The target is a HIT domain-containing protein from Pseudomonadota: MTEFRLDPRLENDSVPLVDFGLCSVRLMKDGNYPWLVMIPRKNDVTEIIDLAPIEQIVLMEEIGQVSKVLKSITACQKLNVAALGNMVPQLHVHVIARFESDAAWPGPVWGAVPARAYEAQSLEDLVEGLQIALLG

The starting binder is a nanobody (VHH) of 113 residues: DVQLQASGGGSVQAGGSLRLSCVASQNTVFQFMPGWYRQVPGSQRERVALILGKYTIYAGSVEGRFTISRDNAKNSIYLQMNNLKPEDSAVYYCRASFLDDYWGQGTQVTVSS

Co-folded model of the target and the binder:
């Protein structure tokens, strides 16, 4: 069987957290927002409808799990859940914690401000904490 | 402009206790990933304790001896340090990572044998 191949742009822009049954869950490197991305491990999938109906149900369940964890650990005021794909066609779903004080509020995060790198220690701590919370 | 003020350090004999405090100048700063870190000269800062939602994460060397806590009404976090050992000697820094990265100025802990 052909191994799943993550788009290099998604790999370069994020760090790995955990693998669920369907999705790989990763943390986006833009530190302006607590920003997770979920990638179903299926080759040649660009739209949600390219997944089998049962896989679409699993996707929504895994989005729900990620959403619960992210909201709980951040105490954010809102989550944004979005699948875009104009630049990177491989299906990926963003789950983003939003605050009224964040850099983009009330608009979407794309194009709002330049990306801000995490400090290395912050990134390590956040990754470890998210892994624990996502697996628990 | 957020400022974190750490206090409570000092000198103690091995086996002793200290309680560190860190007060933030603004509310909500400690809602996301507040923690205590320490640094010995010539080494990288290491995480001592971190709050992440309902989870608390400790360095293996301090687990069972140290307790991090948070009081949102006072915009403060604390580190209760019991059964201190000479290897716990370091400058202790509080930190908050809410929307930006904030560090306290540090407080020295010295444990003599």
């Amino acid at each position: 069987m052909t191994e799943f191949r993550l788009d290099p742009r998604l790999e370069n822009d994020s760090v790995p957290l955990v693998d669920f049954g369907l999705c790989s869950v990763r943390l986006m490197k833009d530190g302006n927002y607590p920003w997770l991305v979920m990638i179903p491990r299926k080759n040649d999938v660009t739209e949600i409808i390219d997944l089998a109906p049962i896989e679409q149900i699993v996707l929504m369940e895994e989005i729900g799990q990620v959403s619960k964890v992210l909201k709980s650990i951040t105490a954010c005021q809102k989550l944004n859940v979005a699948a875009l794909g104009n630049m990177v066609p491989q299906l990926h779903v963003h789950v983003i914690a939003r605050f009224e004080s964040d850099a983009a509020w009330p608009g979407p995060v794309w194009g709002a401000v330049p990306a801000r790198a995490y400090e290395a220690q912050s990134l390590e701590d956040l990754v470890e904490g998210l892994q624990i919370a996502l697996l628990g | 402009d957020v400022q974190l003020q750490a206090s409570g350090g000092g000198s103690v004999q091995a086996g002793g206790s200290l309680r560190l405090s860190c007060v933030a100048s603004q509310n909500t700063v400690f809602q996301f990933m507040p923690g205590w870190y320490r640094q010995v000269p010539g080494s990288q800062r290491e995480r001592v304790a971190l709050i992440l939602g309902k989870y608390t994460i400790y360095a293996g060397s301090v687990e069972g001896r140290f307790t991090i806590s948070r009081d949102n009404a006072k915009n403060s976090i604390y580190l209760q340090m019991n059964n201190l050992k000479p290897e716990d000697s370091a400058v202790y820094y509080c930190r908050a990572s809410f929307l930006d990265d904030y560090w306290g100025q540090g407080t020295q802990v010295t444990v003599s044998s």

Numbering runs sequentially along each chain rather than by an antibody scheme, and residues belong to the binder unless assigned to the target. All structures and outcomes here are computed predictions, and none has been checked by experiment.

The site spans helices and neighbouring loops. Target Ile73, Leu126 and Ile132 offer a nonpolar surface to CDR1 and CDR2. Target Glu119, Asp125 and Glu128 form an acidic stretch met by Arg47 and Arg95, while CDR3 also reaches the loops carrying target Phe99 and Arg116. Each step modifies the baseline, the best design so far.

## Step 1: R95Y and L99I

Together, R95Y and L99I are far inferior to the starting design by the score. In the baseline, Arg95 forms salt bridges with target Glu119 and Asp125, and Leu99 rests against target Phe99, Ser101 and Asp102. The variant cannot be placed reliably, but losing a positive charge between two acids is a plausible cause.

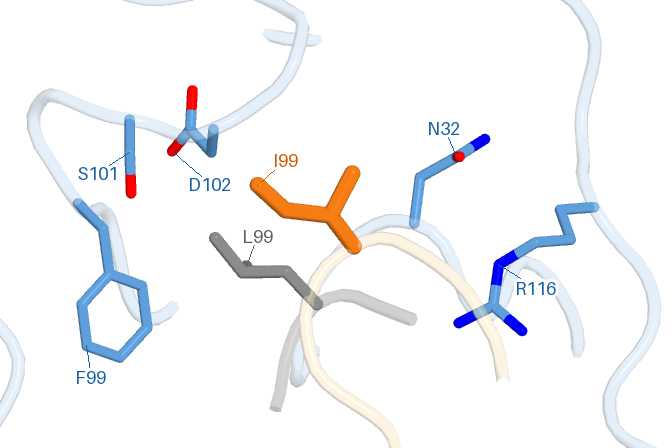
L99I is shown near target Phe99, Asp102 and Arg116, with the old side chain gray, the new one orange and target residues blue. These views use one predicted model apiece and draw its polar contacts as dashes; the text goes by what most predictions agree on, which may be fewer bonds.

## Step 2: G53I and I57K

Two CDR2 changes, G53I and I57K, give a markedly inferior score. Gly53 only grazes target Ser72 and Ile73, and Ile57 lies against target Ile132. No dependable complex emerges. Isoleucine may crowd the space beside glycine, or lysine may suit a nonpolar neighbour poorly.

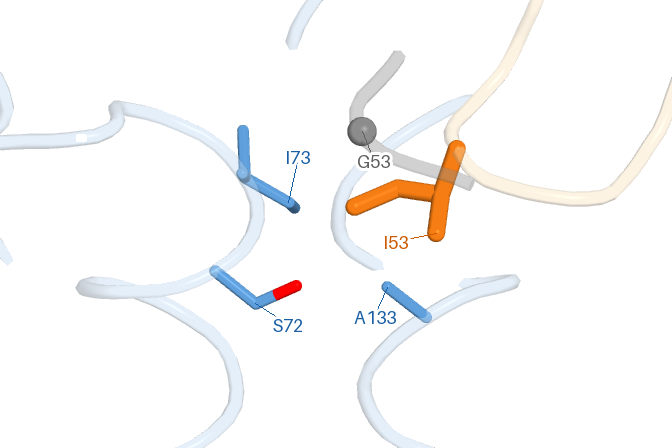
G53I is shown with target Ser72, Ile73 and Ala133.

## Step 3: Y55R, I57T, R95G and D101E

The combination of Y55R, I57T, R95G and D101E is inferior by the score. Its binding geometry is uncertain, but glycine cannot make Arg95's salt bridges, and Glu101 retains the negative charge that Asp101 holds near target Glu119. The CDR2 changes may also disturb packing against target Ile132 and Ala133.

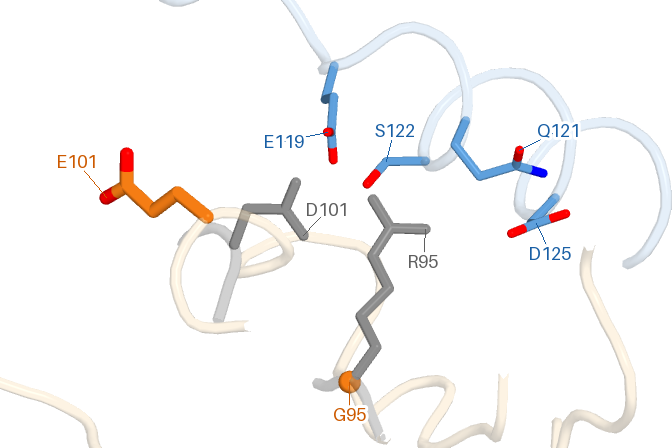
R95G and D101E are overlaid on the baseline pose beside target Glu119, Ser122 and Asp125.

## Step 4: F32L, P34V, L52I and L99R

With F32L, P34V, L52I and L99R, the design is superior by the score and becomes the baseline. Ile52 keeps leucine's contacts with target Ile73 and Gly129 and adds target Leu126. Leu32 retains target Thr74 but gives up target Ile73 and Leu126. Arg99 trades leucine's packing partners for target Asn32, preserving a backbone hydrogen bond to target Arg116. Position 34 has no lasting contact before or after.

Elsewhere, Met33, Leu50 and Ile57 gain contacts with target Ser122, Asp125 and Glu128, respectively, while Phe98 leaves target Phe99. Closer seating along the helix may explain the gain, though no single change can be credited.

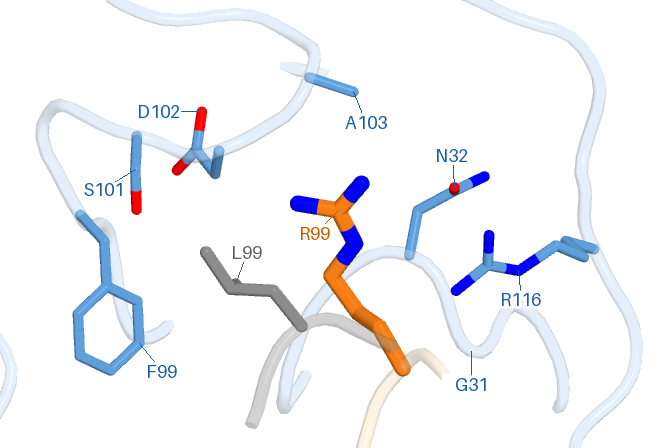
L99R is shown among target Asn32, Phe99, Asp102 and Arg116.

## Step 5: Y55S, I57P, F98L and D101E

By the score, Y55S, I57P, F98L and D101E are far inferior to the new baseline. There, Tyr55 and Ile57 both touch target Ile132, and Phe98 nestles among target Tyr33, Pro34, Tyr118 and Leu126. The variant has no trustworthy pose. Smaller side chains probably cover these surfaces less well, and proline may distort CDR2.

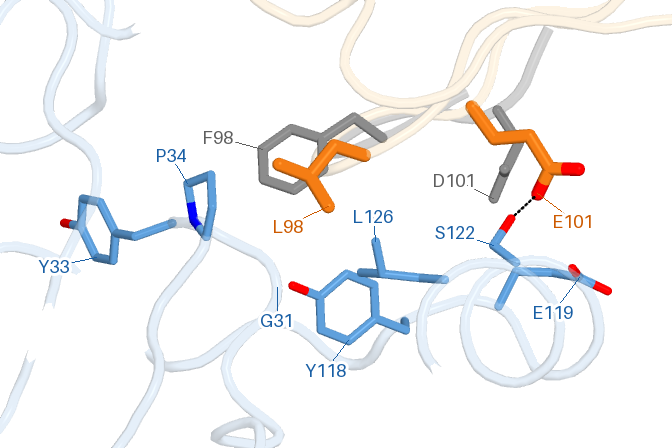
F98L and D101E are shown with target Tyr33, Pro34, Tyr118 and Glu119.

## Step 6: L32R and R99L

Pairing L32R with the reversion R99L yields an inferior score. Position 32 moves from target Thr74 to target Phe99. Leu99 keeps arginine's contacts and adds target Tyr33 and Pro34, so the contacts alone do not explain the decline. One possibility is that a charge at position 32 fits its largely nonpolar surroundings poorly.

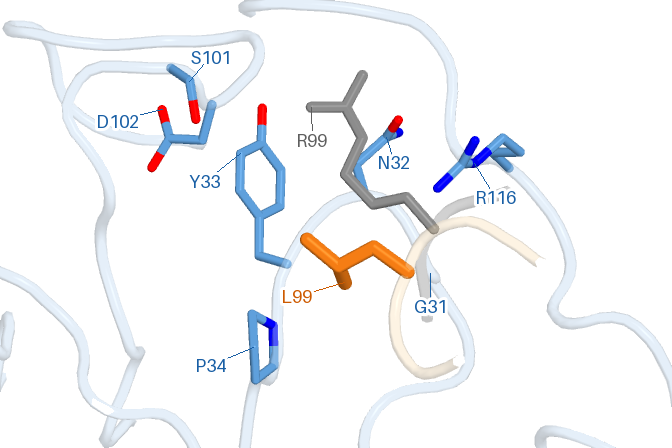
R99L is shown beside target Asn32, Tyr33, Pro34 and Arg116.

## Step 7: L50K, S97T, D100G and D101N

The variant carrying L50K, S97T, D100G and D101N is greatly inferior by the score. In the baseline, Leu50 leans on target Asp125, Ser97 brushes target Ser122, and Asp100 forms a salt bridge with target Arg116. Losing that bridge may outweigh any benefit of neutralising position 101, although the new arrangement is unresolved.

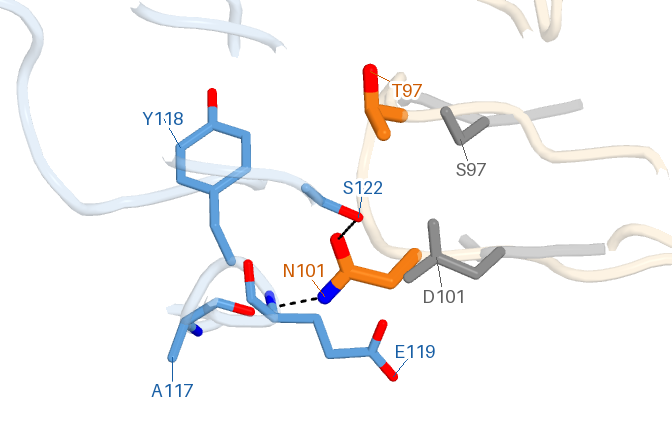
D101N and S97T are shown near target Tyr118, Glu119 and Ser122.

## Step 8: Y55W and F98N

Y55W with F98N proves far inferior by the score. No reliable pose shows why. Tryptophan may be too bulky where Tyr55 meets target Ile132 and Ala133, and small, polar asparagine is an unlikely substitute for Phe98's ring against target Tyr33 and Tyr118.

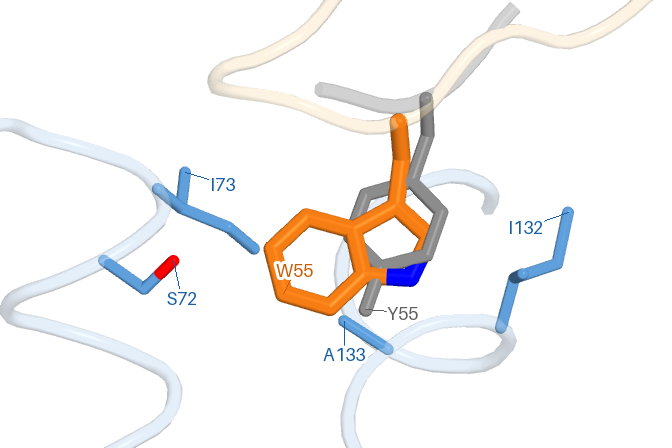
Y55W is shown with target Ile73, Ile132 and Ala133.

## Step 9: Y55L and D101S

Y55L and D101S make the design superior by the score, and both are carried forward. Whereas tyrosine touches target Ile132 and Ala133, Leu55 reaches target Ile73, Gly129 and Ile132, a nonpolar patch suited to an aliphatic side chain. Ser101 replaces a like-charge pairing with a hydrogen bond to target Glu119. Both changes make chemical sense, but their contributions cannot be separated.

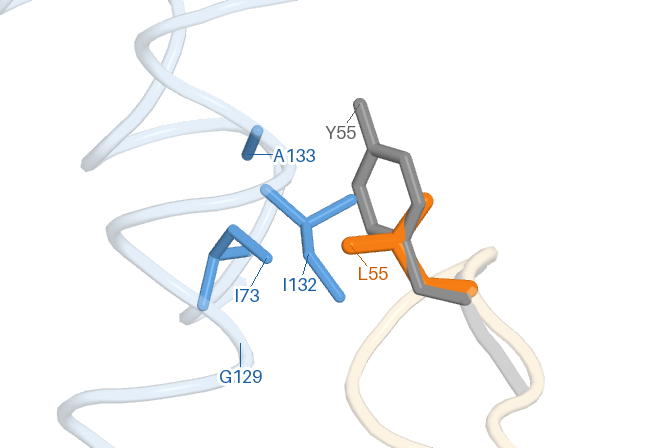
Y55L is shown beside target Ile73, Gly129, Ile132 and Ala133.

## Step 10: L32Y, I52Y, G53M and R99Y

Introducing L32Y, I52Y, G53M and R99Y leaves the score far inferior to the updated baseline's. Ile52 sits against target Ile73, Leu126 and Gly129, with Gly53 alongside, so enlarging both may overfill the space. Tyr99 removes a positive charge near target Arg116, yet the variant finds no convincing placement.

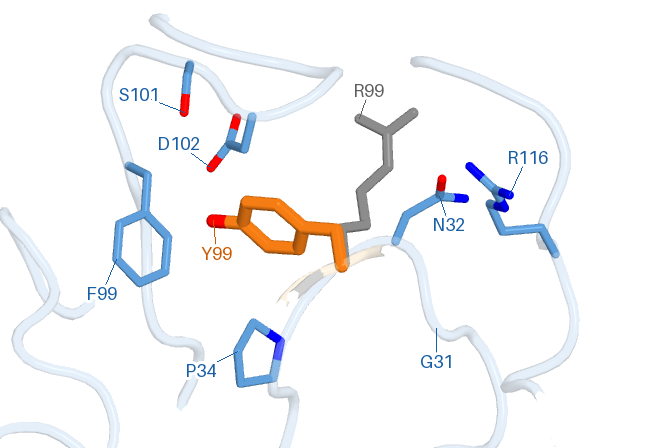
R99Y is overlaid on the baseline pose near target Asn32, Phe99 and Arg116.

## Step 11: M33N, I52N, R95S and R99W

M33N, I52N, R95S and R99W are together much inferior by the score. Met33 and Ile52 both cover target Leu126 in the baseline, a job for which asparagine is poorly suited, and serine cannot replace Arg95's salt bridges. These remain inferences, since the variant's pose is uncertain.

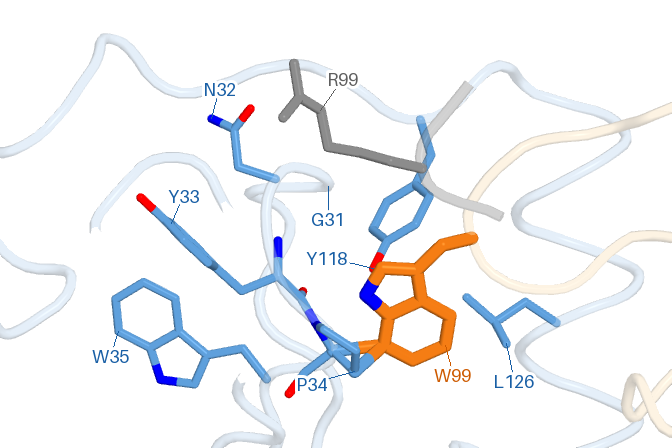
R99W is shown with target Tyr33, Pro34, Trp35 and Tyr118.

## Step 12: L32V, L50W, I52T and R99K

After L32V, L50W, I52T and R99K, the score is far inferior. Lysine preserves the charge at position 99, but tryptophan adds bulk where Leu50 meets target Asp125, and threonine brings polarity to Ile52's nonpolar contacts. Valine also shortens the side chain that reaches target Thr74. Without a credible complex, the cause stays open.

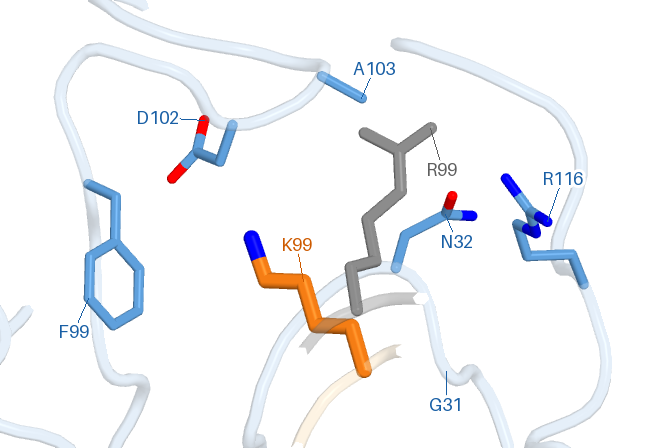
R99K is shown near target Asn32, Asp102 and Arg116.

## Step 13: M33Y, R95Q, F98M and D100Q

A design with M33Y, R95Q, F98M and D100Q is sharply inferior by the score. Glutamine can form hydrogen bonds but cannot reproduce the charge pairing of Arg95 with target Glu119 and Asp125, or of Asp100 with target Arg116. That loss probably matters, though the pose is unresolved and packing at positions 33 and 98 may suffer too.

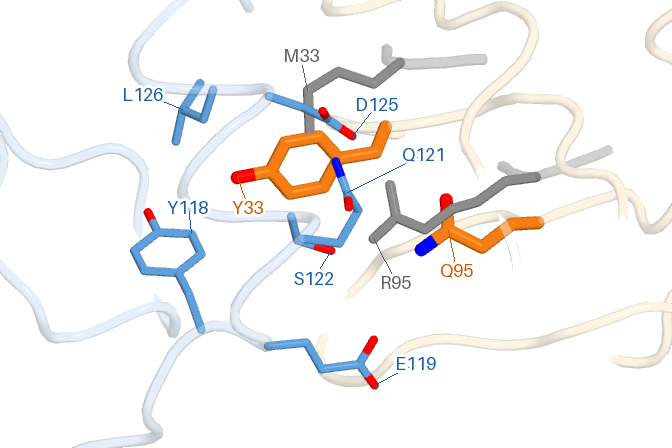
M33Y and R95Q are shown with target Glu119, Ser122, Asp125 and Leu126.

## Step 14: I52V and D100P

The pair I52V and D100P is far inferior by the score. Val52 still touches target Ile73 and Gly129 but no longer reaches target Leu126. Pro100 loses the salt bridge to target Arg116 and makes no stable contact in its place, while Leu55 slips off target Gly129. The missing bridge, reduced packing and proline's constraint on the backbone could all contribute.

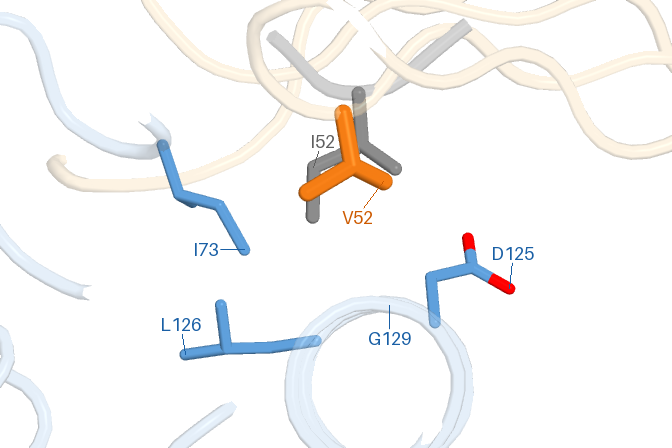
I52V is shown beside target Ile73, Leu126 and Gly129.

## Step 15: L32G, I52P, L55F and R95F

Combining L32G, I52P, L55F and R95F produces a greatly inferior score. The variant cannot be positioned with confidence. Glycine removes the side chain touching target Thr74, Phe95 offers no charge to the target's acids, and the CDR2 changes may upset the fit around target Ile73 and Gly129.

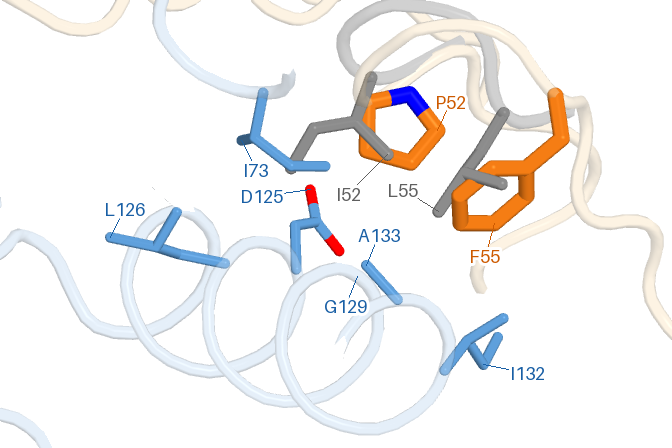
L55F and I52P are overlaid on the baseline pose with target Ile73, Leu126, Gly129 and Ile132.

## Step 16: L32F and V34M

L32F and V34M are superior by the score, and both are kept. The restored Phe32 holds leucine's contact with target Thr74 and adds target Pro34 and Leu126. Val29 and Phe30 now meet target Phe99, and Phe98 gains target Tyr118, although Ile52 loses target Leu126 and Gly129. The ring may fill this surface better than leucine. Met34, like valine, has no persistent target contact, so any effect it has is probably indirect.

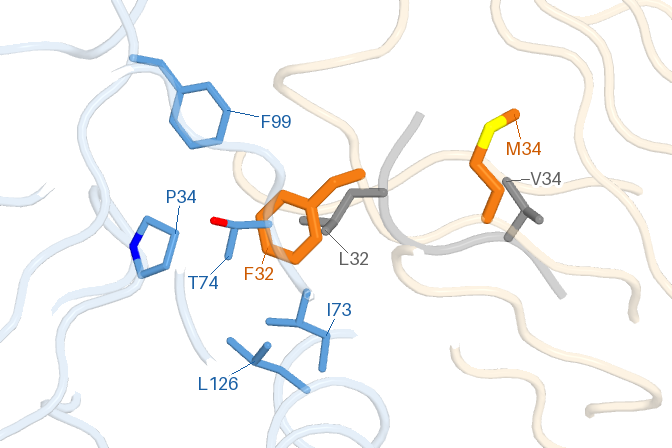
L32F and V34M are shown with target Pro34, Thr74, Phe99 and Leu126.

## The resulting design

The best design comes from step 16 and is far superior to the start by the score. It carries P34M, L52I, Y55L, L99R and D101S, and its interface is predicted with confidence.

Its sequence is: DVQLQASGGGSVQAGGSLRLSCVASQNTVFQFMMGWYRQVPGSQRERVALIIGKLTIYAGSVEGRFTISRDNAKNSIYLQMNNLKPEDSAVYYCRASFRDSYWGQGTQVTVSS

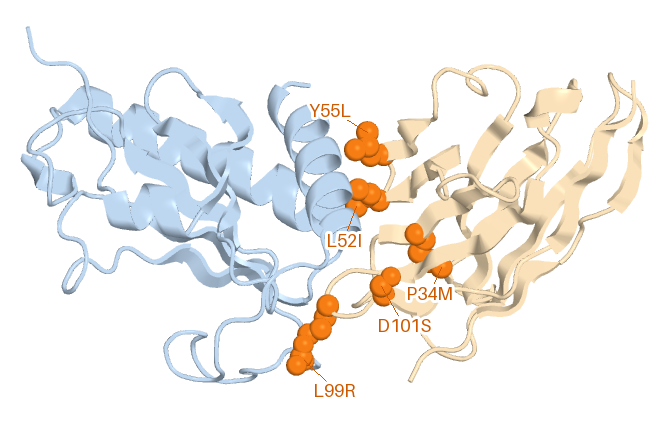
The whole complex is shown with the target pale blue, the binder pale orange and side chains that differ from the start as orange spheres.

## What this target wants from a binder

The predictions favor complementary charges. Arg95 pairs with target Glu119 and Asp125, and Asp100 with target Arg116. Every variant replacing either is inferior, though always alongside other changes. Framework Tyr37 and Arg47, never varied, also engage target Asp125. At position 101, the favored design has a small, neutral hydrogen-bond donor facing target Glu119.

For packing, the predictions favor aromatic rings at positions 32 and 98, around target Pro34 and Leu126, with Met33 and Leu50 against the helix bearing target Asp125. Aliphatic side chains at 52, 55 and 57 cover target Ile73, Gly129 and Ile132. Position 99 bonds to target Arg116 through a backbone hydrogen bond with either leucine or arginine, so a need for positive charge there is unproven.

The modelled results argue against removing the salt bridges, putting polar residues or proline at the packing positions, and adding bulk at 50, 52 or 53. Because every step combines changes, these preferences are better supported as a pattern than as rules for single residues.